Designing a minibinder against the potassium binding protein Kbp

The target was the potassium binding protein Kbp, from the Bacteroidota/Chlorobiota group.

Target sequence: MTLEGIVNSLEIPVTDLSIQLDHDTVTVGGTVASQSDKEKIVLALGNVDGIAVVDDQLIAENQEPEASFYEVKSGDSLSKIAKAYYGDPMKYPVIFEANKPMLKDPNKIYPGQQLRIPKI

Starting minibinder: GPPPEKMQVEPQPNGYHVRLYVEDQADTDLFRDFLDELIDTLPSLLLAVRPSEADGVRSFSVDLDDSGLSPAEKAELEAIIERMRAKAAAR

Every structure and effect here was computed rather than measured, by comparing predicted interfaces.

1. We began with I39F, in the binder's first helix, where I39 lay against the target's K80, K83 and P89. The predicted affinity was compromised, and the starting design stayed the current lead. The variant could not be placed reliably on the target; perhaps the ring was hard to accommodate among these particular neighbours.

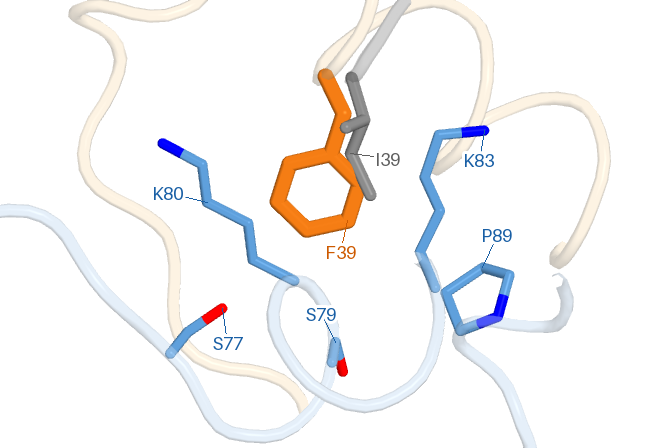
I39F near the target's K80, K83 and P89, with the old side chain gray, the new one orange and target residues blue. Throughout, dashed lines are the polar contacts of just the one model drawn; the text goes by what most predictions agree on, which may be fewer bonds.

2. Next came D36E, L45Y and F60L together. The binder's helical D36 formed a salt bridge with the target's K83 and touched P89, its loop residue L45 made a backbone hydrogen bond to K80, and F60, on the fourth strand, met M90. Here the substitutions lowered predicted binding and were dropped. No dependable complex emerged, and we could not single out a cause.

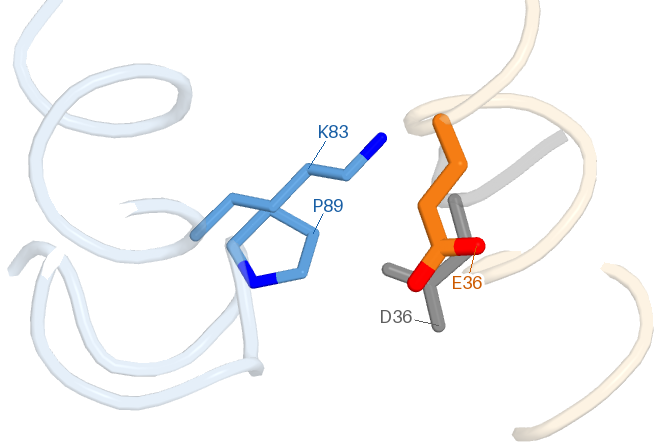
D36E beside the target's K83 and P89.

3. V49H changed the binder's third strand, where V49 rested on the target's Y92 and hydrogen-bonded through the backbone to N107. Benchmarked against the current lead, the variant ranked about equally for predicted binding and was not kept. Histidine preserved those contacts and added a hydrogen bond to S79, while the binder's T28 reached M90. Contacts from its R32, L46 and L47 were lost, which may have offset the gains.

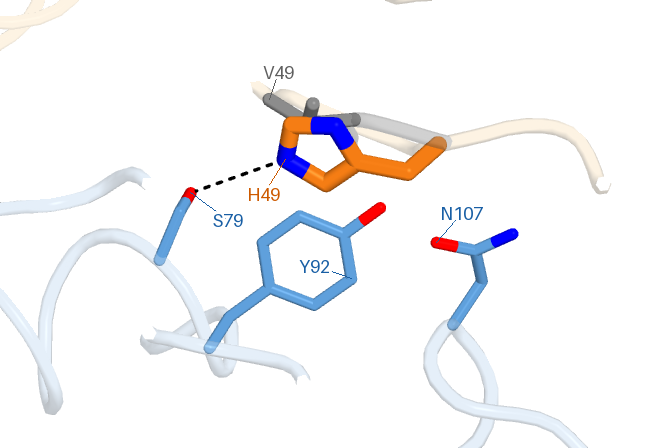
V49H among the target's S79, Y92 and N107.

4. This step combined F31Y, L47F and A48L. In the binder's helix F31 touched the target's M90, while on the third strand L47 touched K80 and A48 touched N107. The set left the predicted hold on the target looser, so the lead stood. The binding position became uncertain. All three side chains had grown, so crowding was one possibility.

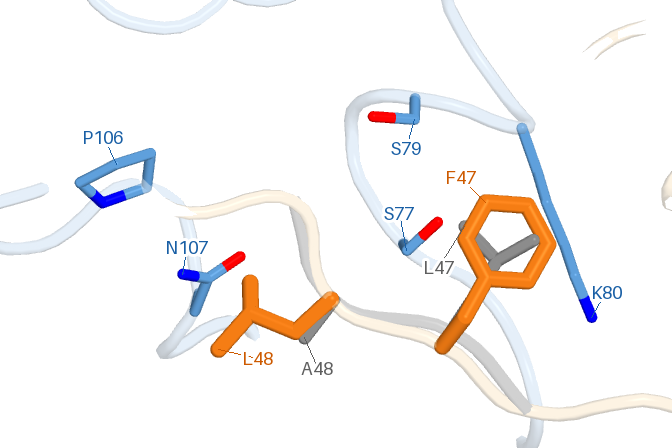
L47F and A48L, laid onto the earlier design's pose, near the target's S79, K80 and N107.

5. L47E put a charge where the binder's leucine leaned on the target's K80. It was worth a look, because so different a side chain hardly moved predicted binding, though it was not adopted. Glutamate stayed against K80 and hydrogen-bonded to S77. The binder's I39 also reached S79, but its L46 left G75, so the changes may have balanced out.

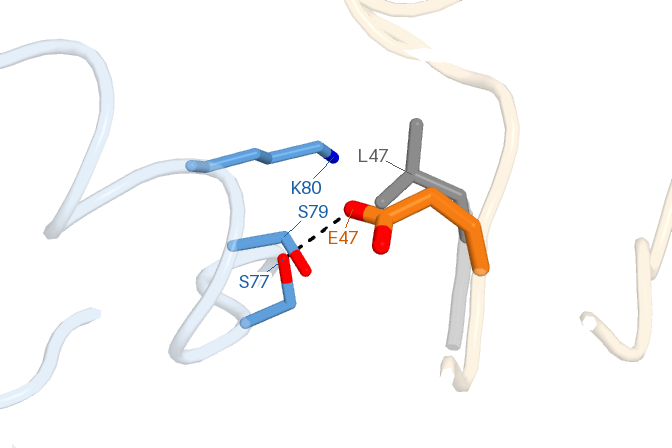
L47E beside the target's S77, S79 and K80.

6. We then had I39F, L46Q and V49H at once. The binder's I39 sat against the target's K80, K83 and P89, its strand residue L46 against G75, and V49 against Y92 and N107. When introduced into this binder, the trio improved predicted binding and became the current lead. F39 kept the isoleucine's partners and added S79, H49 hydrogen-bonded to S79, and Q46 found no steady partner. The binder's L45 and L47 lost their contacts with K80. Since I39F alone had hurt and V49H alone had been neutral, the gain may have come from L46Q or from the combination.

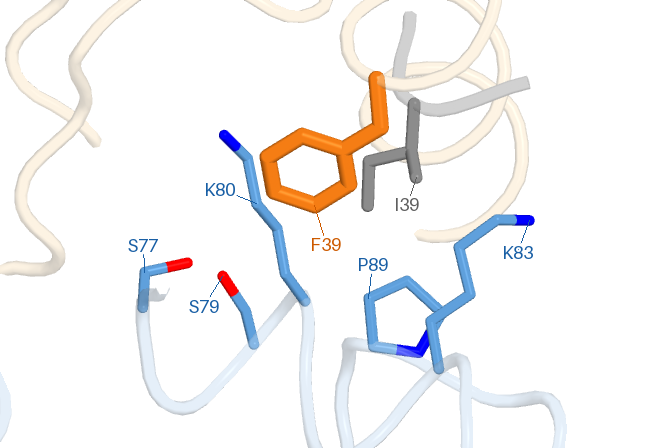
I39F with the target's S79, K80, K83 and P89.

7. A48Q lengthened a small residue on the binder's third strand that touched the target's N107. Predicted affinity was essentially unaltered, and alanine stayed. Glutamine touched the same N107 without adding a hydrogen bond, which suggested that there was room here but little to gain from using it.

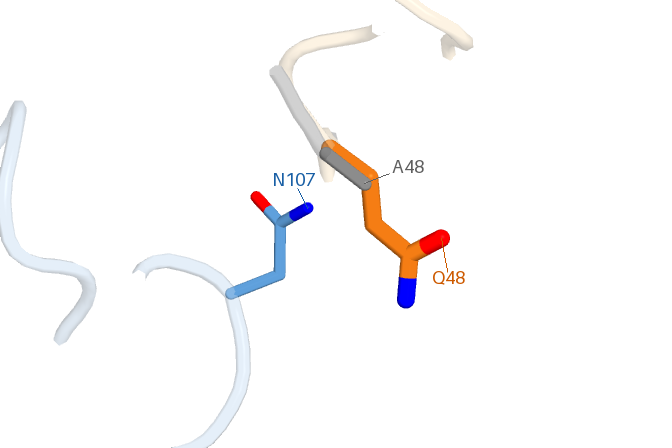
A48Q next to the target's N107.

8. P43L, A48I and H49Y came together. In the lead, the binder's loop residue P43 made a backbone hydrogen bond to the target's K80, A48 touched N107, and H49 engaged S79, Y92 and N107. Here the substitutions sharply lowered predicted binding and were discarded. No trustworthy arrangement was found. A loosened loop or a crowded strand could have been responsible, but this step could not separate them.

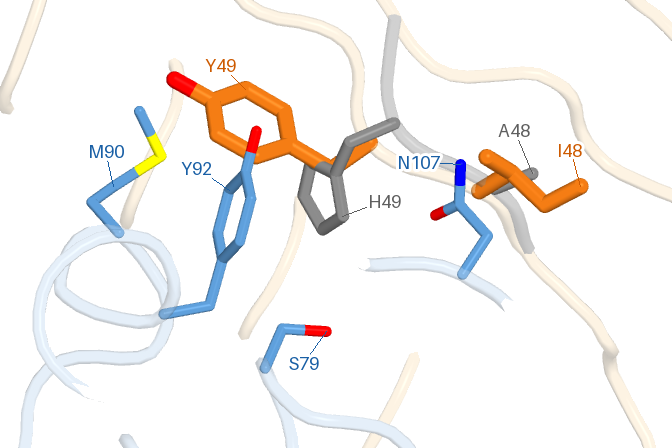
H49Y and A48I, laid onto the earlier design's pose, near the target's S79, Y92 and N107.

9. P43Y changed only that binder proline, with its backbone bond to the target's K80. Against the current lead, the variant ranked far lower for predicted binding and was set aside. Its placement was unreliable. Proline restricts the backbone, so it may have held the loop in shape for K80, an idea that also fitted the previous step.

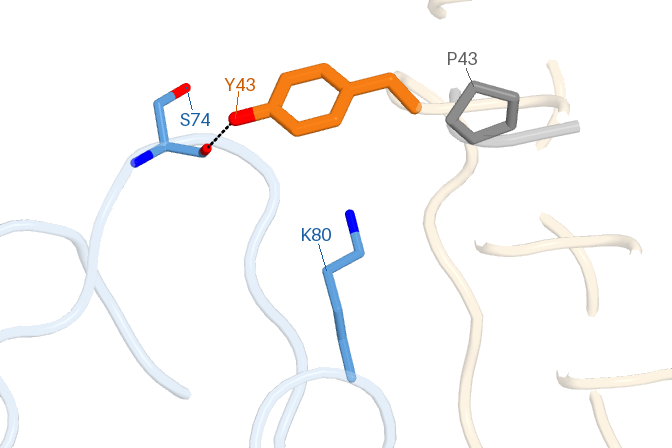
P43Y near the target's S74 and K80.

10. L47E returned, now in a binder whose L47 only grazed the target's S79. It left the predicted hold tighter and joined the current lead. Glutamate hydrogen-bonded to both S77 and S79, and the binder's L45 regained its backbone bond to K80. A carboxylate is a good acceptor for serine hydroxyls, and the leucine now had little contact to give up. That may explain why a substitution that was neutral in step 5 helped here.

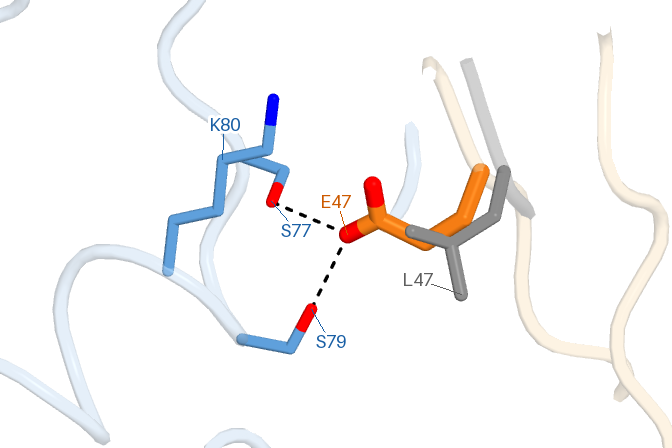
L47E with the target's S77, S79 and K80.

11. The next step made L35E, F39L and E47L. The binder's helical L35 touched the target's P89, F39 covered S79, K80, K83 and P89, and E47 bonded to S77 and S79. The set was worth a look, because it severely impaired predicted binding; the lead stayed. There was no convincing complex to inspect. Putting a charge against the nonpolar P89 and removing the serine hydrogen bonds were both plausible costs.

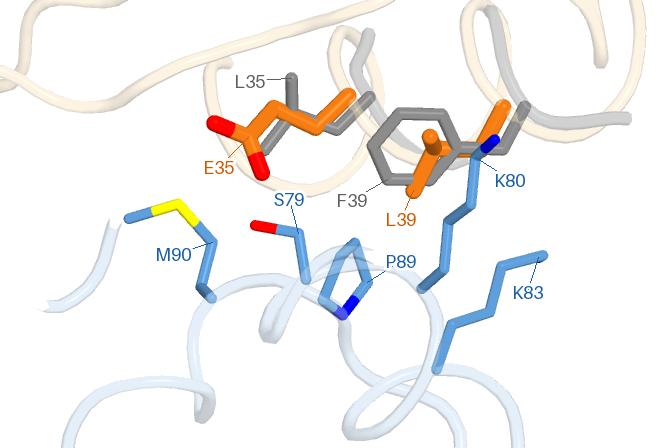
F39L and L35E near the target's K80, K83, P89 and M90.

12. D40V replaced an aspartate in the binder's helix that formed a salt bridge with the target's K83. When introduced, it impaired predicted binding and was not retained. Valine only brushed the lysine. Losing the charge pair was the likely reason, since a short hydrocarbon offers nothing to an ammonium group.

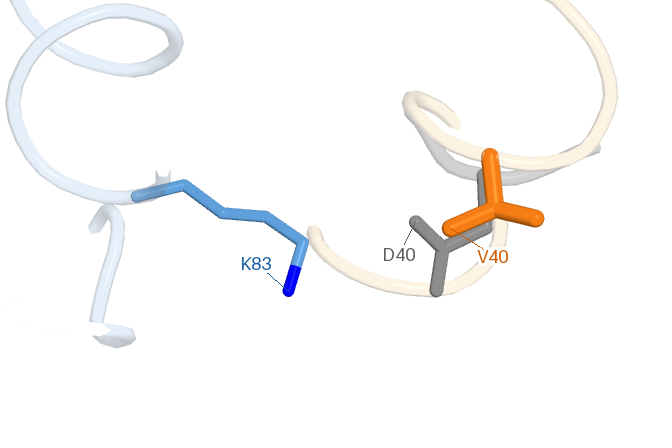
D40V beside the target's K83.

13. R32I altered a helical binder residue that lay along the target's D88, P89 and M90. Predicted affinity was badly compromised, so arginine stayed. The variant had no well-defined position on the target. Isoleucine probably lacked the reach to span that loop, and the positive charge may also have mattered near D88, although no salt bridge had been seen.

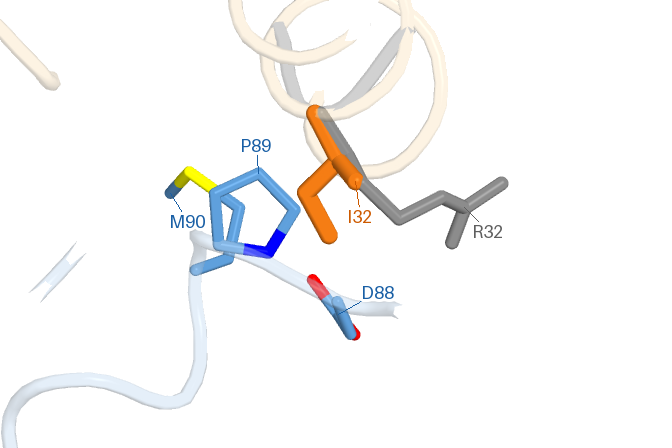
R32I, laid onto the earlier design's pose, near the target's D88, P89 and M90.

14. F60G removed the ring on the binder's fourth strand that met the target's M90. Here the substitution greatly lowered predicted binding and was dropped. The complex could not be modelled with confidence. Aromatic rings sit well against methionine, and glycine would leave a gap, perhaps also unsettling the binder's own sheet.

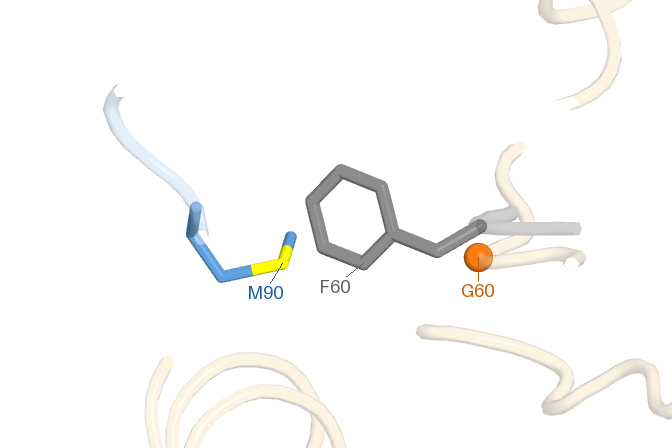
F60G near the target's M90.

15. F39T put a small, polar side chain where the binder's phenylalanine covered the target's S79, K80, K83 and P89. Benchmarked against the current lead, it ranked far lower for predicted binding and went no further. Its docking was uncertain. Threonine was probably too short and too polar to cover the proline ring and the hydrocarbon stems of the lysines.

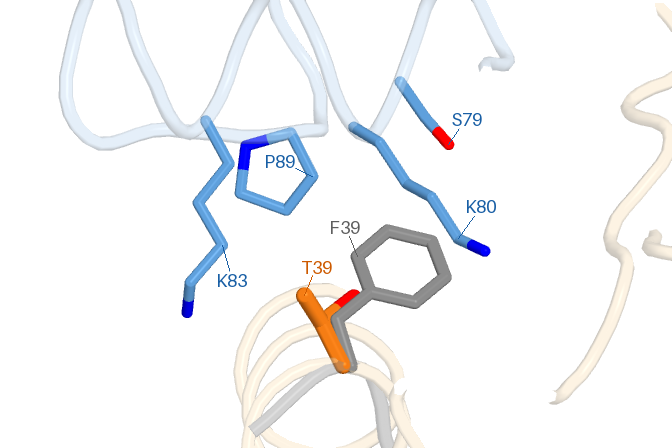
F39T among the target's S79, K80, K83 and P89.

16. F39L tested the same binder position, over the same target residues, with an aliphatic side chain. It left the predicted hold about as it was, and phenylalanine stayed in the lead. Leucine kept all the ring's partners, although the binder's R32 lost P89 and its E47 lost the bond to S79. Hydrophobic bulk thus seemed to matter more than aromaticity, and the loss in step 11 more likely involved L35E or E47L.

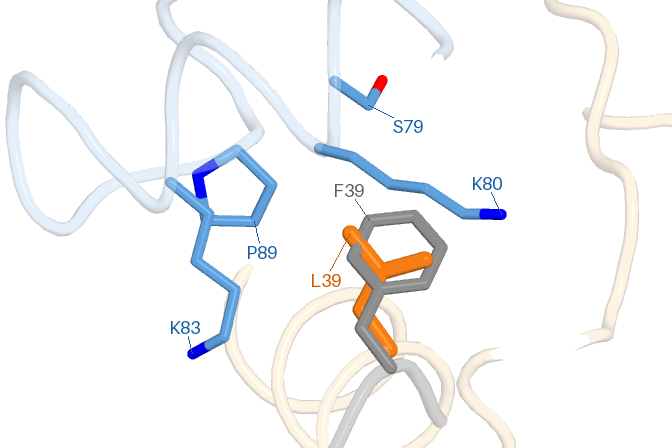
F39L among the target's S79, K80, K83 and P89.

17. D36S shortened and neutralized the helical binder residue that formed a salt bridge with the target's K83 and touched P89. It was worth a look, because it greatly improved predicted binding, and it entered the current lead. Serine simply rested against K83, so the contacts did not explain the gain. Perhaps the binder's D40 already satisfied that lysine, making another carboxylate at the interface costly to strip of water.

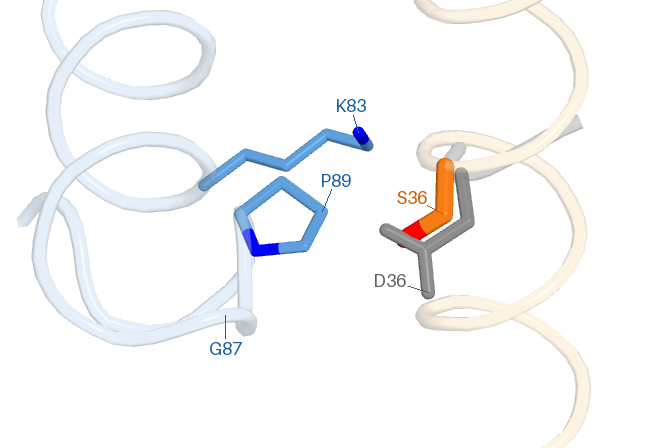
D36S near the target's K83, G87 and P89.

18. F31L swapped the ring in the binder's helix that touched the target's M90 for a smaller hydrophobe. When introduced into this binder, it strongly impaired predicted binding, and the lead was unchanged. Leucine still reached M90, but the binder's neighbouring R32 no longer did. The phenyl ring may have both fitted the methionine better and helped to position the arginine.

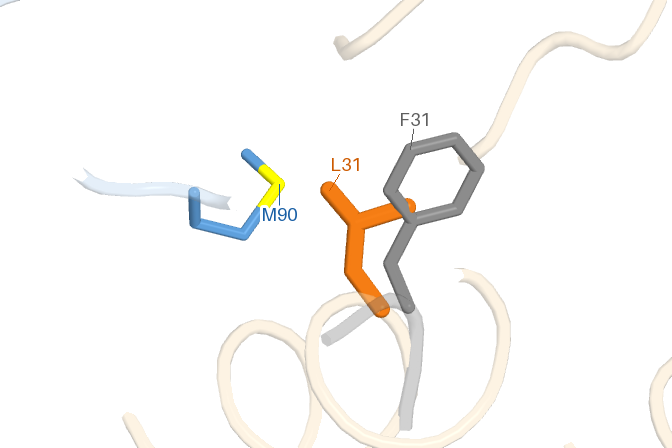
F31L beside the target's M90.

The best design overall came from step 17 and carried D36S, I39F, L46Q, L47E and V49H. Its predicted binding was far better than that of the start, with a confidently modelled interface.

Final sequence: GPPPEKMQVEPQPNGYHVRLYVEDQADTDLFRDFLSELFDTLPSLQEAHRPSEADGVRSFSVDLDDSGLSPAEKAELEAIIERMRAKAAAR

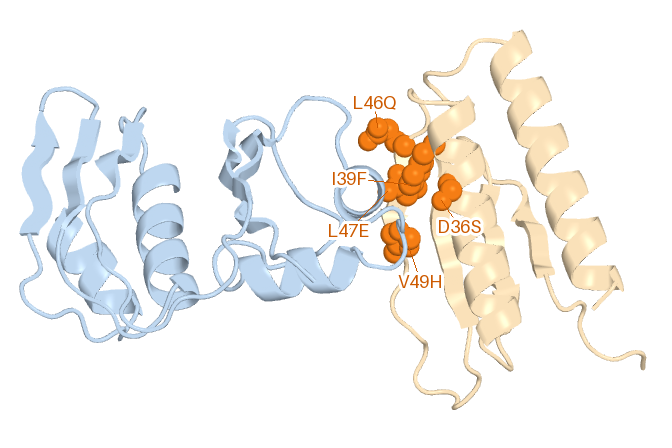
The whole final complex, with the target pale blue, the binder pale orange and side chains that differ from the start as orange spheres.

So what did this target want? The predictions favored nonpolar cover for its P89 and M90, supplied by phenylalanines at binder positions 31 and 60, the long R32, and L35, which was never changed alone. Over the target's K80 and K83 they favored a sizeable hydrophobe at 39, with phenylalanine or leucine serving once the neighbouring strand had changed. Facing K83, they preferred an acid at 40 but a small, neutral serine at 36.

Along the binder's loop and third strand, the predictions favored hydrogen bonding. P43 and L45 held the target's K80 through the backbone, E47 paired with S77 and S79, and H49 bonded to S79 and N107 while resting on Y92. In the final model Q46 also reached the backbone of G75, and position 48 had accepted alanine or glutamine. The changes to avoid, by these predictions, were shrinking the side chains around M90, replacing the proline at 43, removing the charge at 40 and making 39 small and polar.